# Substitutions in a minibinder against the membrane protease YdiL

The target is YdiL, a membrane protease of the CAAX protease family from Pigmentiphaga litoralis.

Target sequence: MALLNEGGGPGRPPPISLQAAILMIVAAPVLEELAFRGAVTDLVHALLKRLAMADTSTLTRTNVITSLAFAACHLPYQPIGMAAAVLLPSLLLGKVREVTGSVVPCMVIHAWFNACYLMVMGV

Starting binder: MNLMMALIILKFIKEFVDNNDDDDEESKRTKKRIKAALELADKLEEASDKGDVEAIIKAVVDVVVDVADSEADARKKKRRRRN

A model of the two together, with the target as the first chain:
């Protein structure tokens, strides 16, 4: 999202196109979940198993580490409060991945979160 | 997170996975997901440059279906090993 509105301008947000909405609501969650719940989660889990540190608690070390990485990737583009706010949805998505064994429901739930965010914040 | 950040993360993960040459079933699925994600990102960039929303939707749906099929196959293999 472009942040080059010269601050304090007329206050009219740019209209979101259909293409941008689909990319944000559908495409980005699919990519992000493939990256994090599809790859990072499994790599972190495999590493923790090799170190004899994997656990099966309600909030696993695998989920926490993956979610912290996800939140950290948001810091360059968002205020720290918003980056911290994505931590909770990320922990939920990690739990969904662990319970179902599938990234597909993670993609669907993530897309729903983004649609809700877009409805609240600017559309 | 934007598409550029997802691409950067995927490239780092792909390089890490390629340097860690494990052949177990979990490593193979991780490589397949990374490849699927990179292919999707390429298709999304091309379709977005053309403003082709139909191609964007098709690329996403194709990847989701491919991932769902791969996961269903993995469940069948796991059940056979338990039997």
């Amino acid at each position: 999202m472009a942040l080059l509105n010269e601050g304090g301008g007329p206050g009219r947000p740019p209209p979101i196109s259909l293409q941008a909405a689909i990319l944000m609501i559908v495409a980005a969650p699919v990519l992000e979940e493939l990256a994090f719940r599809g790859a990072v989660t499994d790599l972190v889990h495999a590493l923790l198993k090799r170190l004899a540190m994997a656990d099966t608690s309600t909030l696993t070390r695998t989920n926490v580490i993956t979610s912290l990485a996800f939140a950290a990737c948001h810091l360059p583009y968002q205020p720290i409060g918003m980056a911290a706010a994505v931590l909770l949805p990320s922990l939920l998505l990690g739990k969904v991945r662990e319970v179902t064994g599938s990234v597909v429901p993670c993609m669907v739930i993530h897309a729903w979160f983004n649609a809700c965010y877009l409805m609240v914040m600017g559309v | 997170m934007n598409l550029m950040m997802a691409l950067i993360i995927l490239k780092f993960i792909k390089e890490f996975v390629d340097n860690n040459d494990d052949d177990d079933e979990e490593s193979k699925r991780t490589k397949k997901r990374i490849k699927a994600a990179l292919e999707l990102a390429d298709k999304l960039e091309e379709a977005s440059d053309k403003g082709d929303v139909e191609a964007i939707i098709k690329a996403v749906v194709d990847v989701v279906v491919d991932v769902a099929d791969s996961e269903a196959d993995a469940r069948k293999k796991k059940r056979r090993r338990r039997n």

All structures and binding outcomes here are computed predictions, not measurements.

Round 1. A6L enlarges a first-helix residue that rests against target L31. Against the starting design, the advantage in predicted binding goes to the variant. Leucine keeps L31 and also reaches target E32, so it probably fills space that alanine leaves empty. A6L becomes the reference.

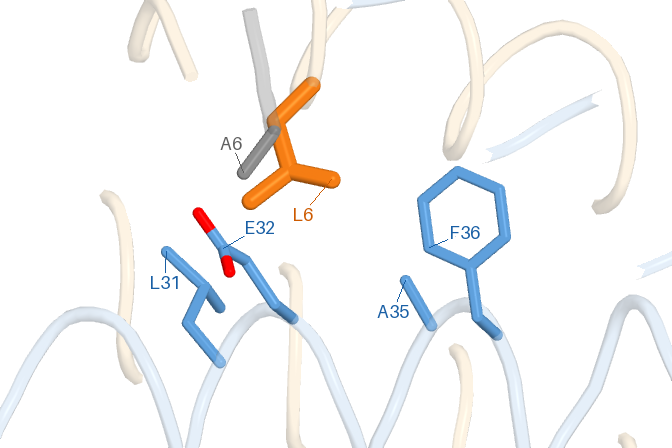
A6L near target L31, E32, A35 and F36, with the old side chain gray, the new one orange and target residues blue. Each close-up shows one of several predicted models, with close polar atoms joined by dashes; only those that persist from model to model count as bonds in the text.

Round 2. In I13V+F16E+A37G+E71D, binder I13 and F16 graze target L43, A37 touches target L34, and E71 hydrogen-bonds to target S102 and the V103 backbone. The variant is predicted to bind about as well as the reference, which stays. V13 and E16 settle against L43, while G37 barely reaches the target and D71 loses the V103 bond. Gains and losses may cancel.

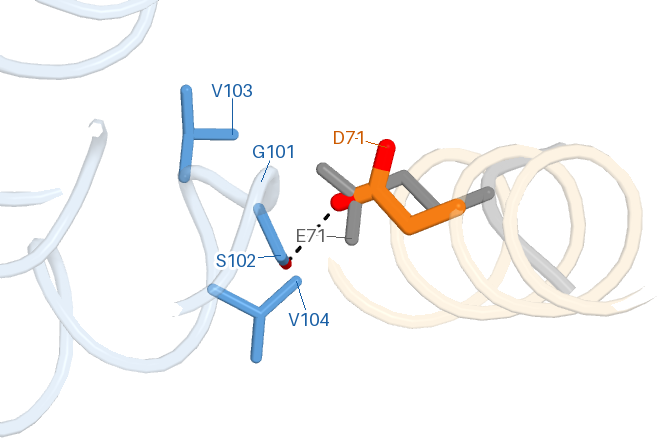
E71D beside target G101, S102, V103 and V104.

Round 3. I57S+V60Y alters the third helix, where I57 meets target I22 and V60 meets target A27 and V30. This variant falls far short of the reference in predicted binding. Y60 adds target A28, but S57 gives up I22, and binder S48 loses its backbone hydrogen bond to target Q19. The ring may push the helices apart, though the lost isoleucine could matter too.

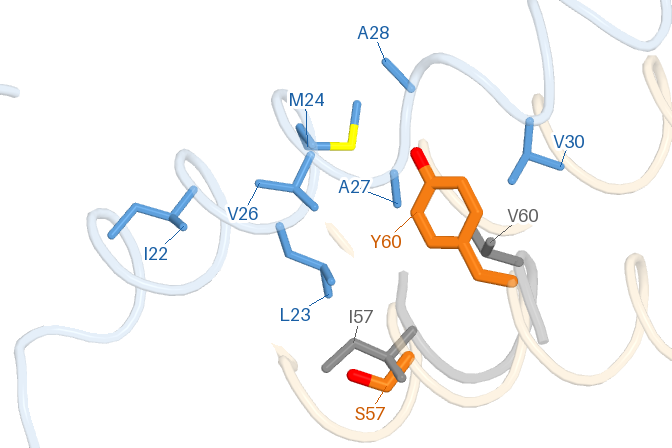
V60Y and I57S along target I22, L23, A27, A28 and V30.

Round 4. The change is R33D+E71D. Second-helix R33 bonds to the backbone of target G38 and forms a salt bridge with target D42, while E71 holds target S102 and V103. The predicted hold is looser. D33 replaces the salt bridge with a like charge next to D42, a plausible penalty, and D71 again misses V103.

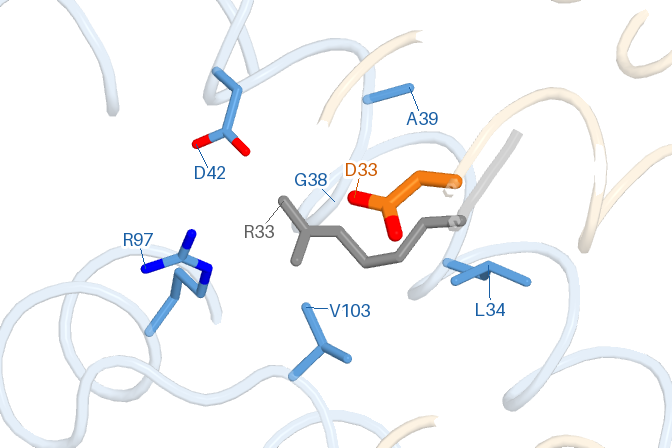
R33D among target L34, G38, D42 and R97.

Round 5. T30H+L40V+V53S+E71V replaces binder residues that contact target A39 and D42, L31, Q19, and S102 and V103, respectively. It yields a far weaker predicted binder. No reliable bound arrangement emerges, so contacts cannot explain the result or single out a substitution.

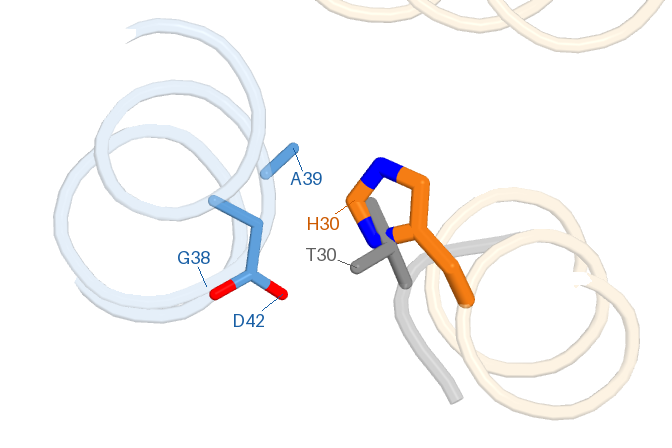
T30H near target G38, A39 and D42.

Round 6. V60S+D73K changes the valine against target A27 and V30, and an aspartate with no lasting target contact. Compared with the reference, the variant has the edge in predicted binding. S60 only brushes the target and K73 stays clear, but binder V63 now reaches target V30 and binder R29 pairs with target D42. A smaller residue 60 may let the helices settle, although the charge reversal could also contribute. Both substitutions carry forward.

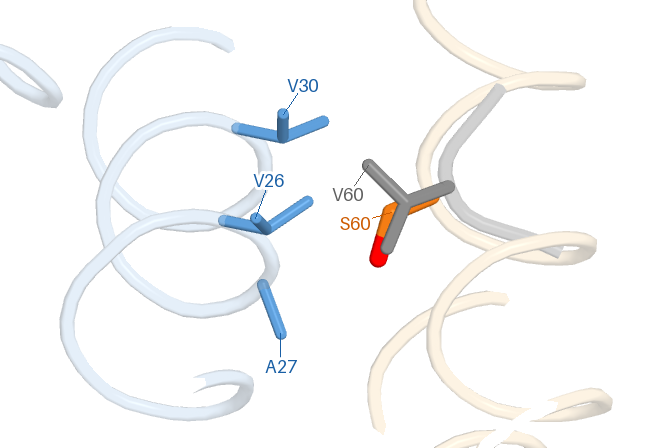
V60S facing target V26, A27 and V30.

Round 7. L10Y replaces a first-helix leucine lying on target A35. The variant is expected to bind less well than the reference. Y10 adds contact with target L34 and hydrogen bonds to the target backbone at L31 and A35, yet binder A41 leaves L31 and the R29 salt bridge disappears. The ring probably disturbs neighboring packing more than its bonds repay.

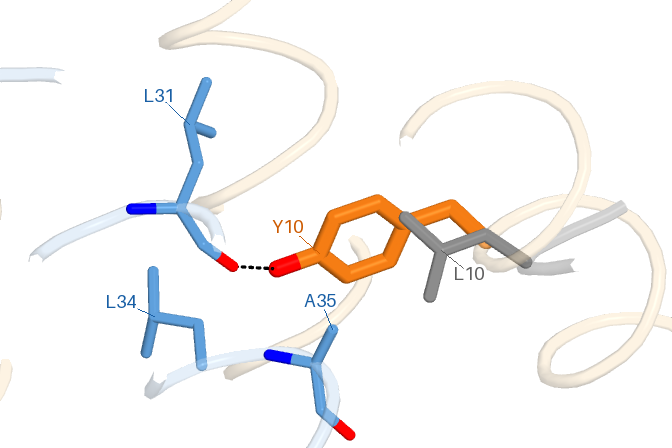
L10Y beside target L31, L34 and A35.

Round 8. L10V shortens the same leucine over target A35. This variant roughly matches the reference in predicted binding and is not adopted. V10 scarcely touches A35, while binder I9 and I13 gain contacts that may compensate. The R29 salt bridge vanishes here too, so its loss alone is unlikely to explain round 7.

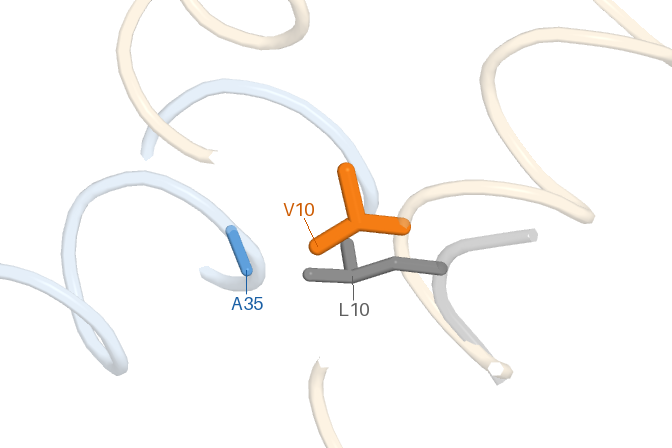
L10V next to target A35.

Round 9. Next is R33Y+E71D. In the reference, R33 lies on target L34 and bonds to the G38 backbone, close to the like-charged R97, and E71 bonds to target S102 and V103. The modelled grip loosens. Y33 spreads over target G38, A39 and V103, but both backbone hydrogen bonds are gone. Either substitution could be responsible.

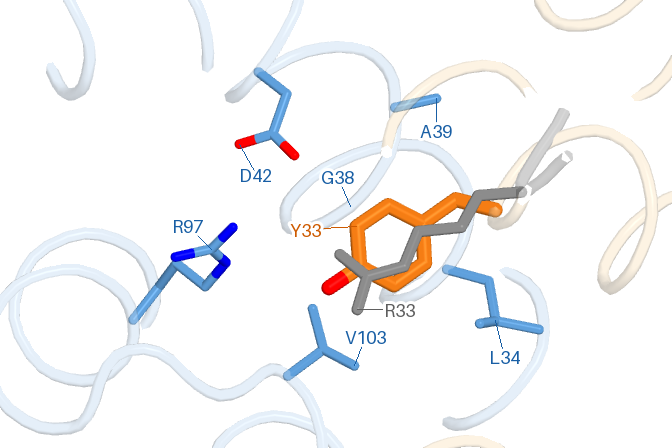
R33Y among target G38, A39, R97 and V103.

Round 10. S60L+E71L replaces the serine skimming target V26, A27 and V30 and the glutamate bonded to target S102 and V103. It gives a weaker predicted binder. L60 contacts all three nonpolar residues, but L71 cannot form side-chain hydrogen bonds, and binder R33 loses its bond to target G38. Crowding at 60, the missing bonds or both may outweigh the added packing.

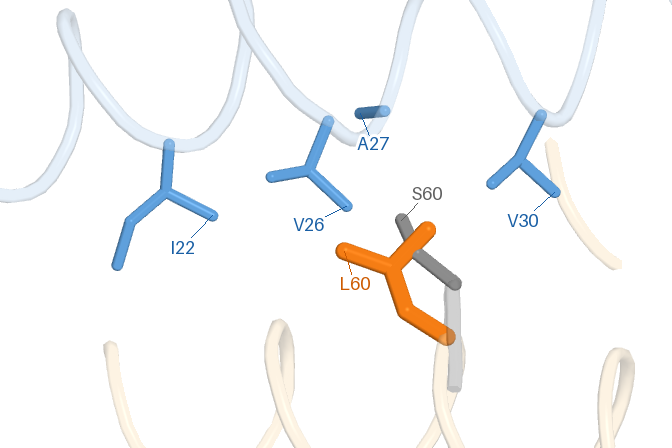
S60L opposite target I22, V26, A27 and V30.

Round 11. R33K+A37E changes two second-helix residues touching target L34, with R33 also bonded to target G38. Between variant and reference, predicted binding favors the reference. K33 forms a salt bridge with target D42, but binder R29 loses its own. E37 bonds to the target A39 backbone while placing a negative charge near D42, which may offset the gains.

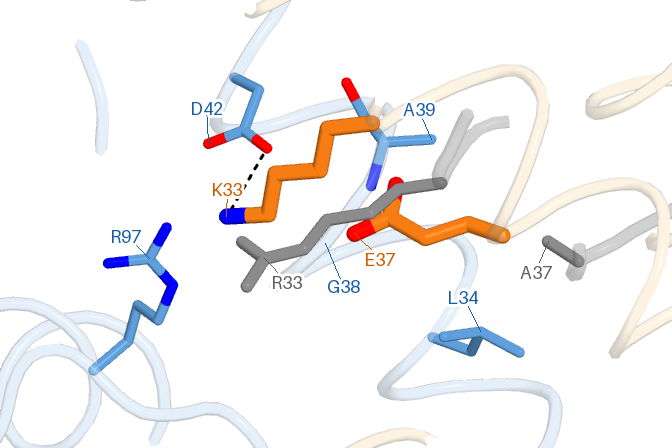
R33K and A37E near target L34, G38, A39 and D42, with the old binder laid onto the new pose.

Round 12. A37H+L40E+L44E+I57R replaces four nonpolar binder residues resting on target L34, L31, A27 and I22, respectively. The variant is predicted to bind worse than the reference. H37 bonds to the target G38 backbone, E40 shifts to L34, E44 lies against A27, V30 and L31, and R57 hardly reaches I22. Charges on this greasy surface probably give up water without finding partners.

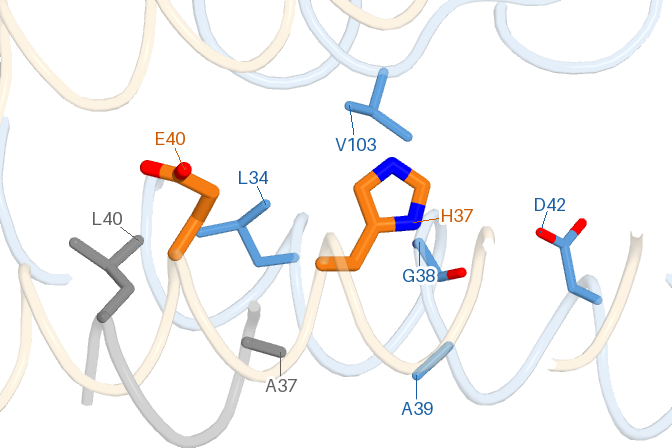
A37H and L40E near target L34, G38 and V103, with the old binder laid onto the new pose.

Round 13. A37I+E71F enlarges the alanine on target L34 and replaces the glutamate bonded to target S102 and V103. This variant trails the reference by a wide margin in predicted binding. I37 adds target A35, and F71 touches target G101 and S102 without hydrogen bonds. Binder T30 and I34 both leave target A39, suggesting that added bulk displaces the second helix.

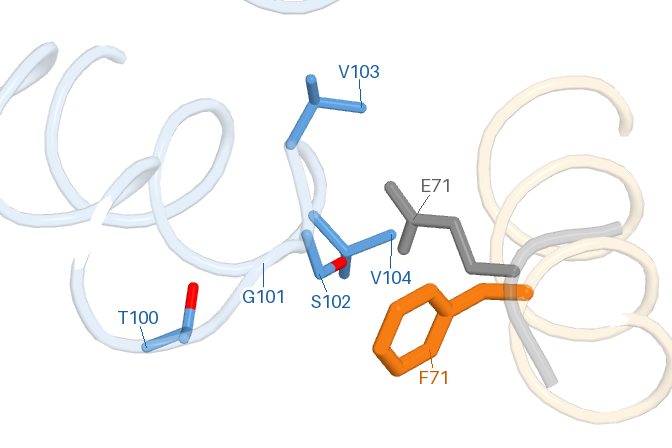
F71, from the E71F substitution, beside target G101, S102 and V103.

Round 14. The substitution is I34W, at a second-helix residue resting on target A39. The computed hold is weaker. W34 finds no stable target contact, and binder L10 loses target A35. Tryptophan seems too large for the space that isoleucine occupies.

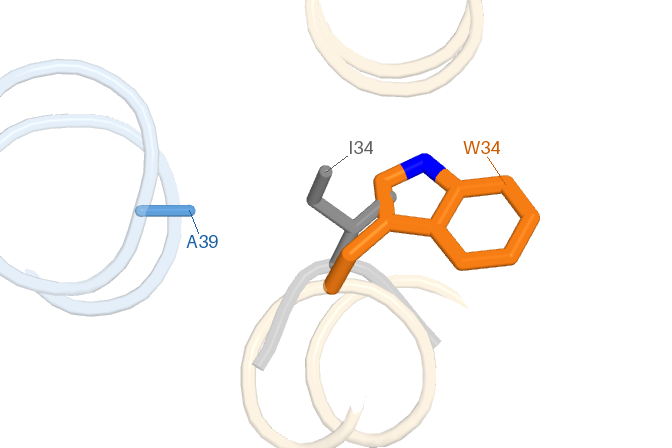
I34W next to target A39.

Round 15. In I13V+F16I+T30I+R33Y, binder I13 and F16 lie by target L43, T30 touches target A39, and R33 bonds to target G38 near R97. The combination yields a tighter predicted binder and becomes the reference. V13, I16 and I30 all meet L43, with V13 and I30 also on A39. Y33 covers target G38, A39 and V103 and removes a positive charge near R97. A broader nonpolar patch is the likely benefit, though no substitution is isolated. Unlike in round 9, Y33 has new neighbors and E71 is intact.

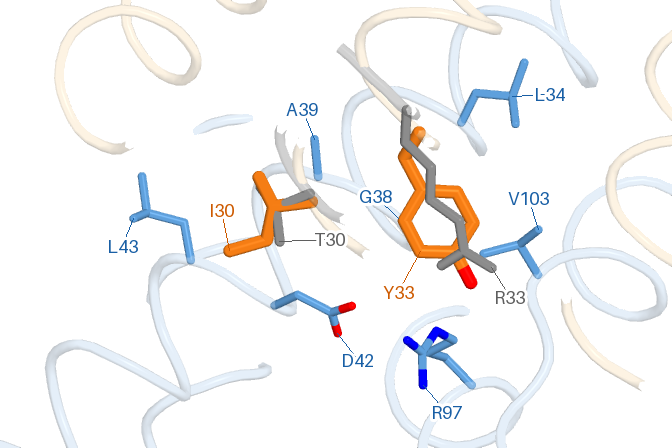
R33Y and T30I over target G38, A39, D42, L43 and V103.

Round 16. L10F+V67T changes the leucine on target A35 and a third-helix valine on target L34. Against the reference, the variant loses out in predicted binding. F10 keeps A35, but binder L6 loses it, and T67 trades L34 for target V104. The ring may crowd its neighbors, as tyrosine seemed to, though the more polar threonine could share the blame.

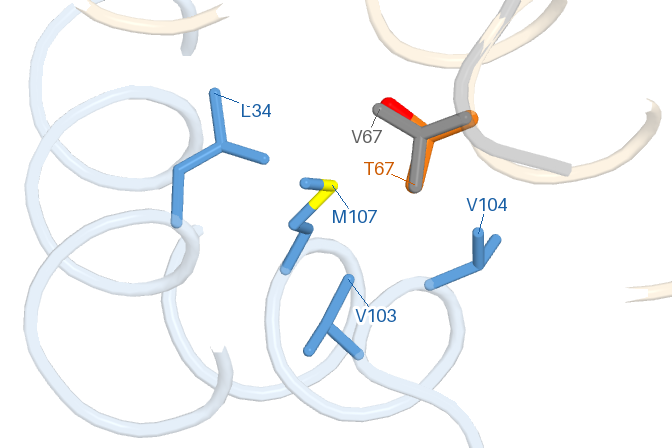
V67T among target L34, V103, V104 and M107.

Round 17. L10F+E71D alters the leucine over target A35 and the glutamate bonded to target S102 and V103. The variant is expected to bind much less well than the reference. F10 touches target L34 and A35, D71 loses the V103 bond, and binder L6 and I34 lose target A35 and A39. The larger drop than in round 16 hints that shortening E71 is costly here, although round 2 tolerated it among other substitutions.

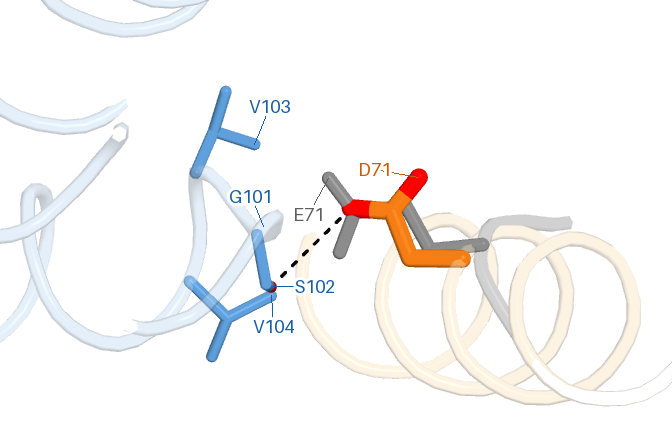
E71D at target G101, S102, V103 and V104.

Round 18. N20A+V53S affects opposite ends of the interface, where N20 hydrogen-bonds to target R50 and V53 touches target L18, Q19 and I22. This variant is about level with the reference in predicted binding, so the reference stays. Both new side chains make only faint contact, but binder S48 gains a hydrogen bond to Q19 and binder I56 reaches I22. These edge positions appear forgiving, perhaps because neighbors compensate.

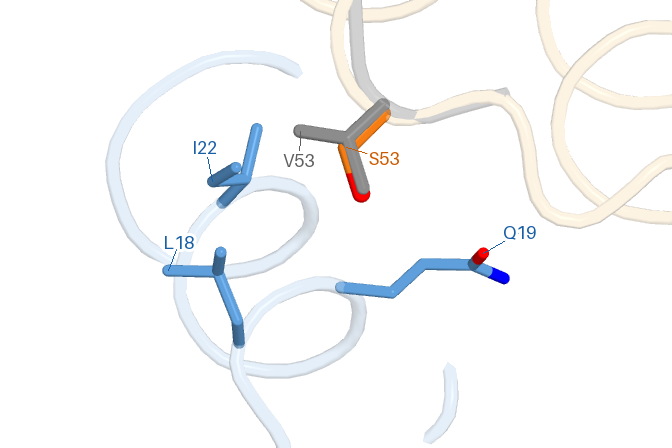
V53S near target L18, Q19 and I22.

The best design is the round 15 variant, which carries A6L+I13V+F16I+T30I+R33Y+V60S+D73K. It is predicted to bind far better than the starting design, with a confidently modelled interface.

Final binder: MNLMMLLIILKFVKEIVDNNDDDDEESKRIKKYIKAALELADKLEEASDKGDVEAIIKASVDVVVDVADSEAKARKKKRRRRN

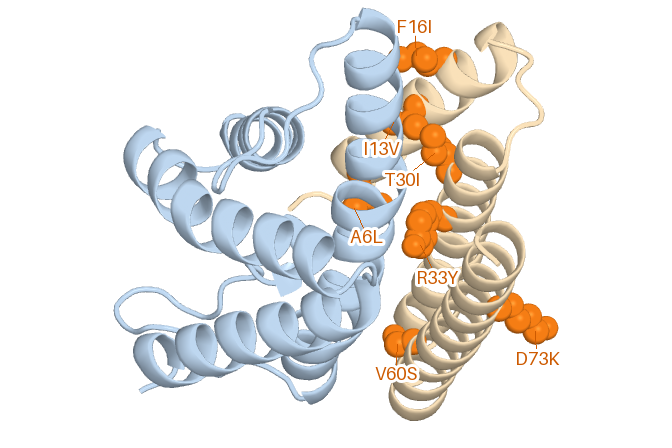
The final complex, with the target pale blue, the binder pale orange and side chains that differ from the start as orange spheres.

The predictions favor a mostly nonpolar binder face along the target's helices from I22 to L43. Binder L6, the only gain isolated by a single substitution, covers target L31, E32 and A35. Medium aliphatic side chains suit binder positions 10 and 34, over target A35 and A39. Binder V13, I16, I30 and Y33 are favored as a group around target G38, A39 and L43, while L40, L44 and I57 supply nonpolar cover for target L31, A27 and I22. Small residues appear preferable at binder positions 37 and 60, although these were only varied in combinations.

Polar contacts sit around this patch. Glutamate at binder position 71 is the safest choice, since it bonds to both target S102 and the V103 backbone. Binder D22, E26 and R29 pair with target R50, K49 and D42, though their individual worth is untested. The predictions argue against aromatic rings at binder positions 10 and 34 and, less directly, against bulk at 37 and 60, acidic residues at 33 or 37 beside target D42, and charges on the nonpolar face.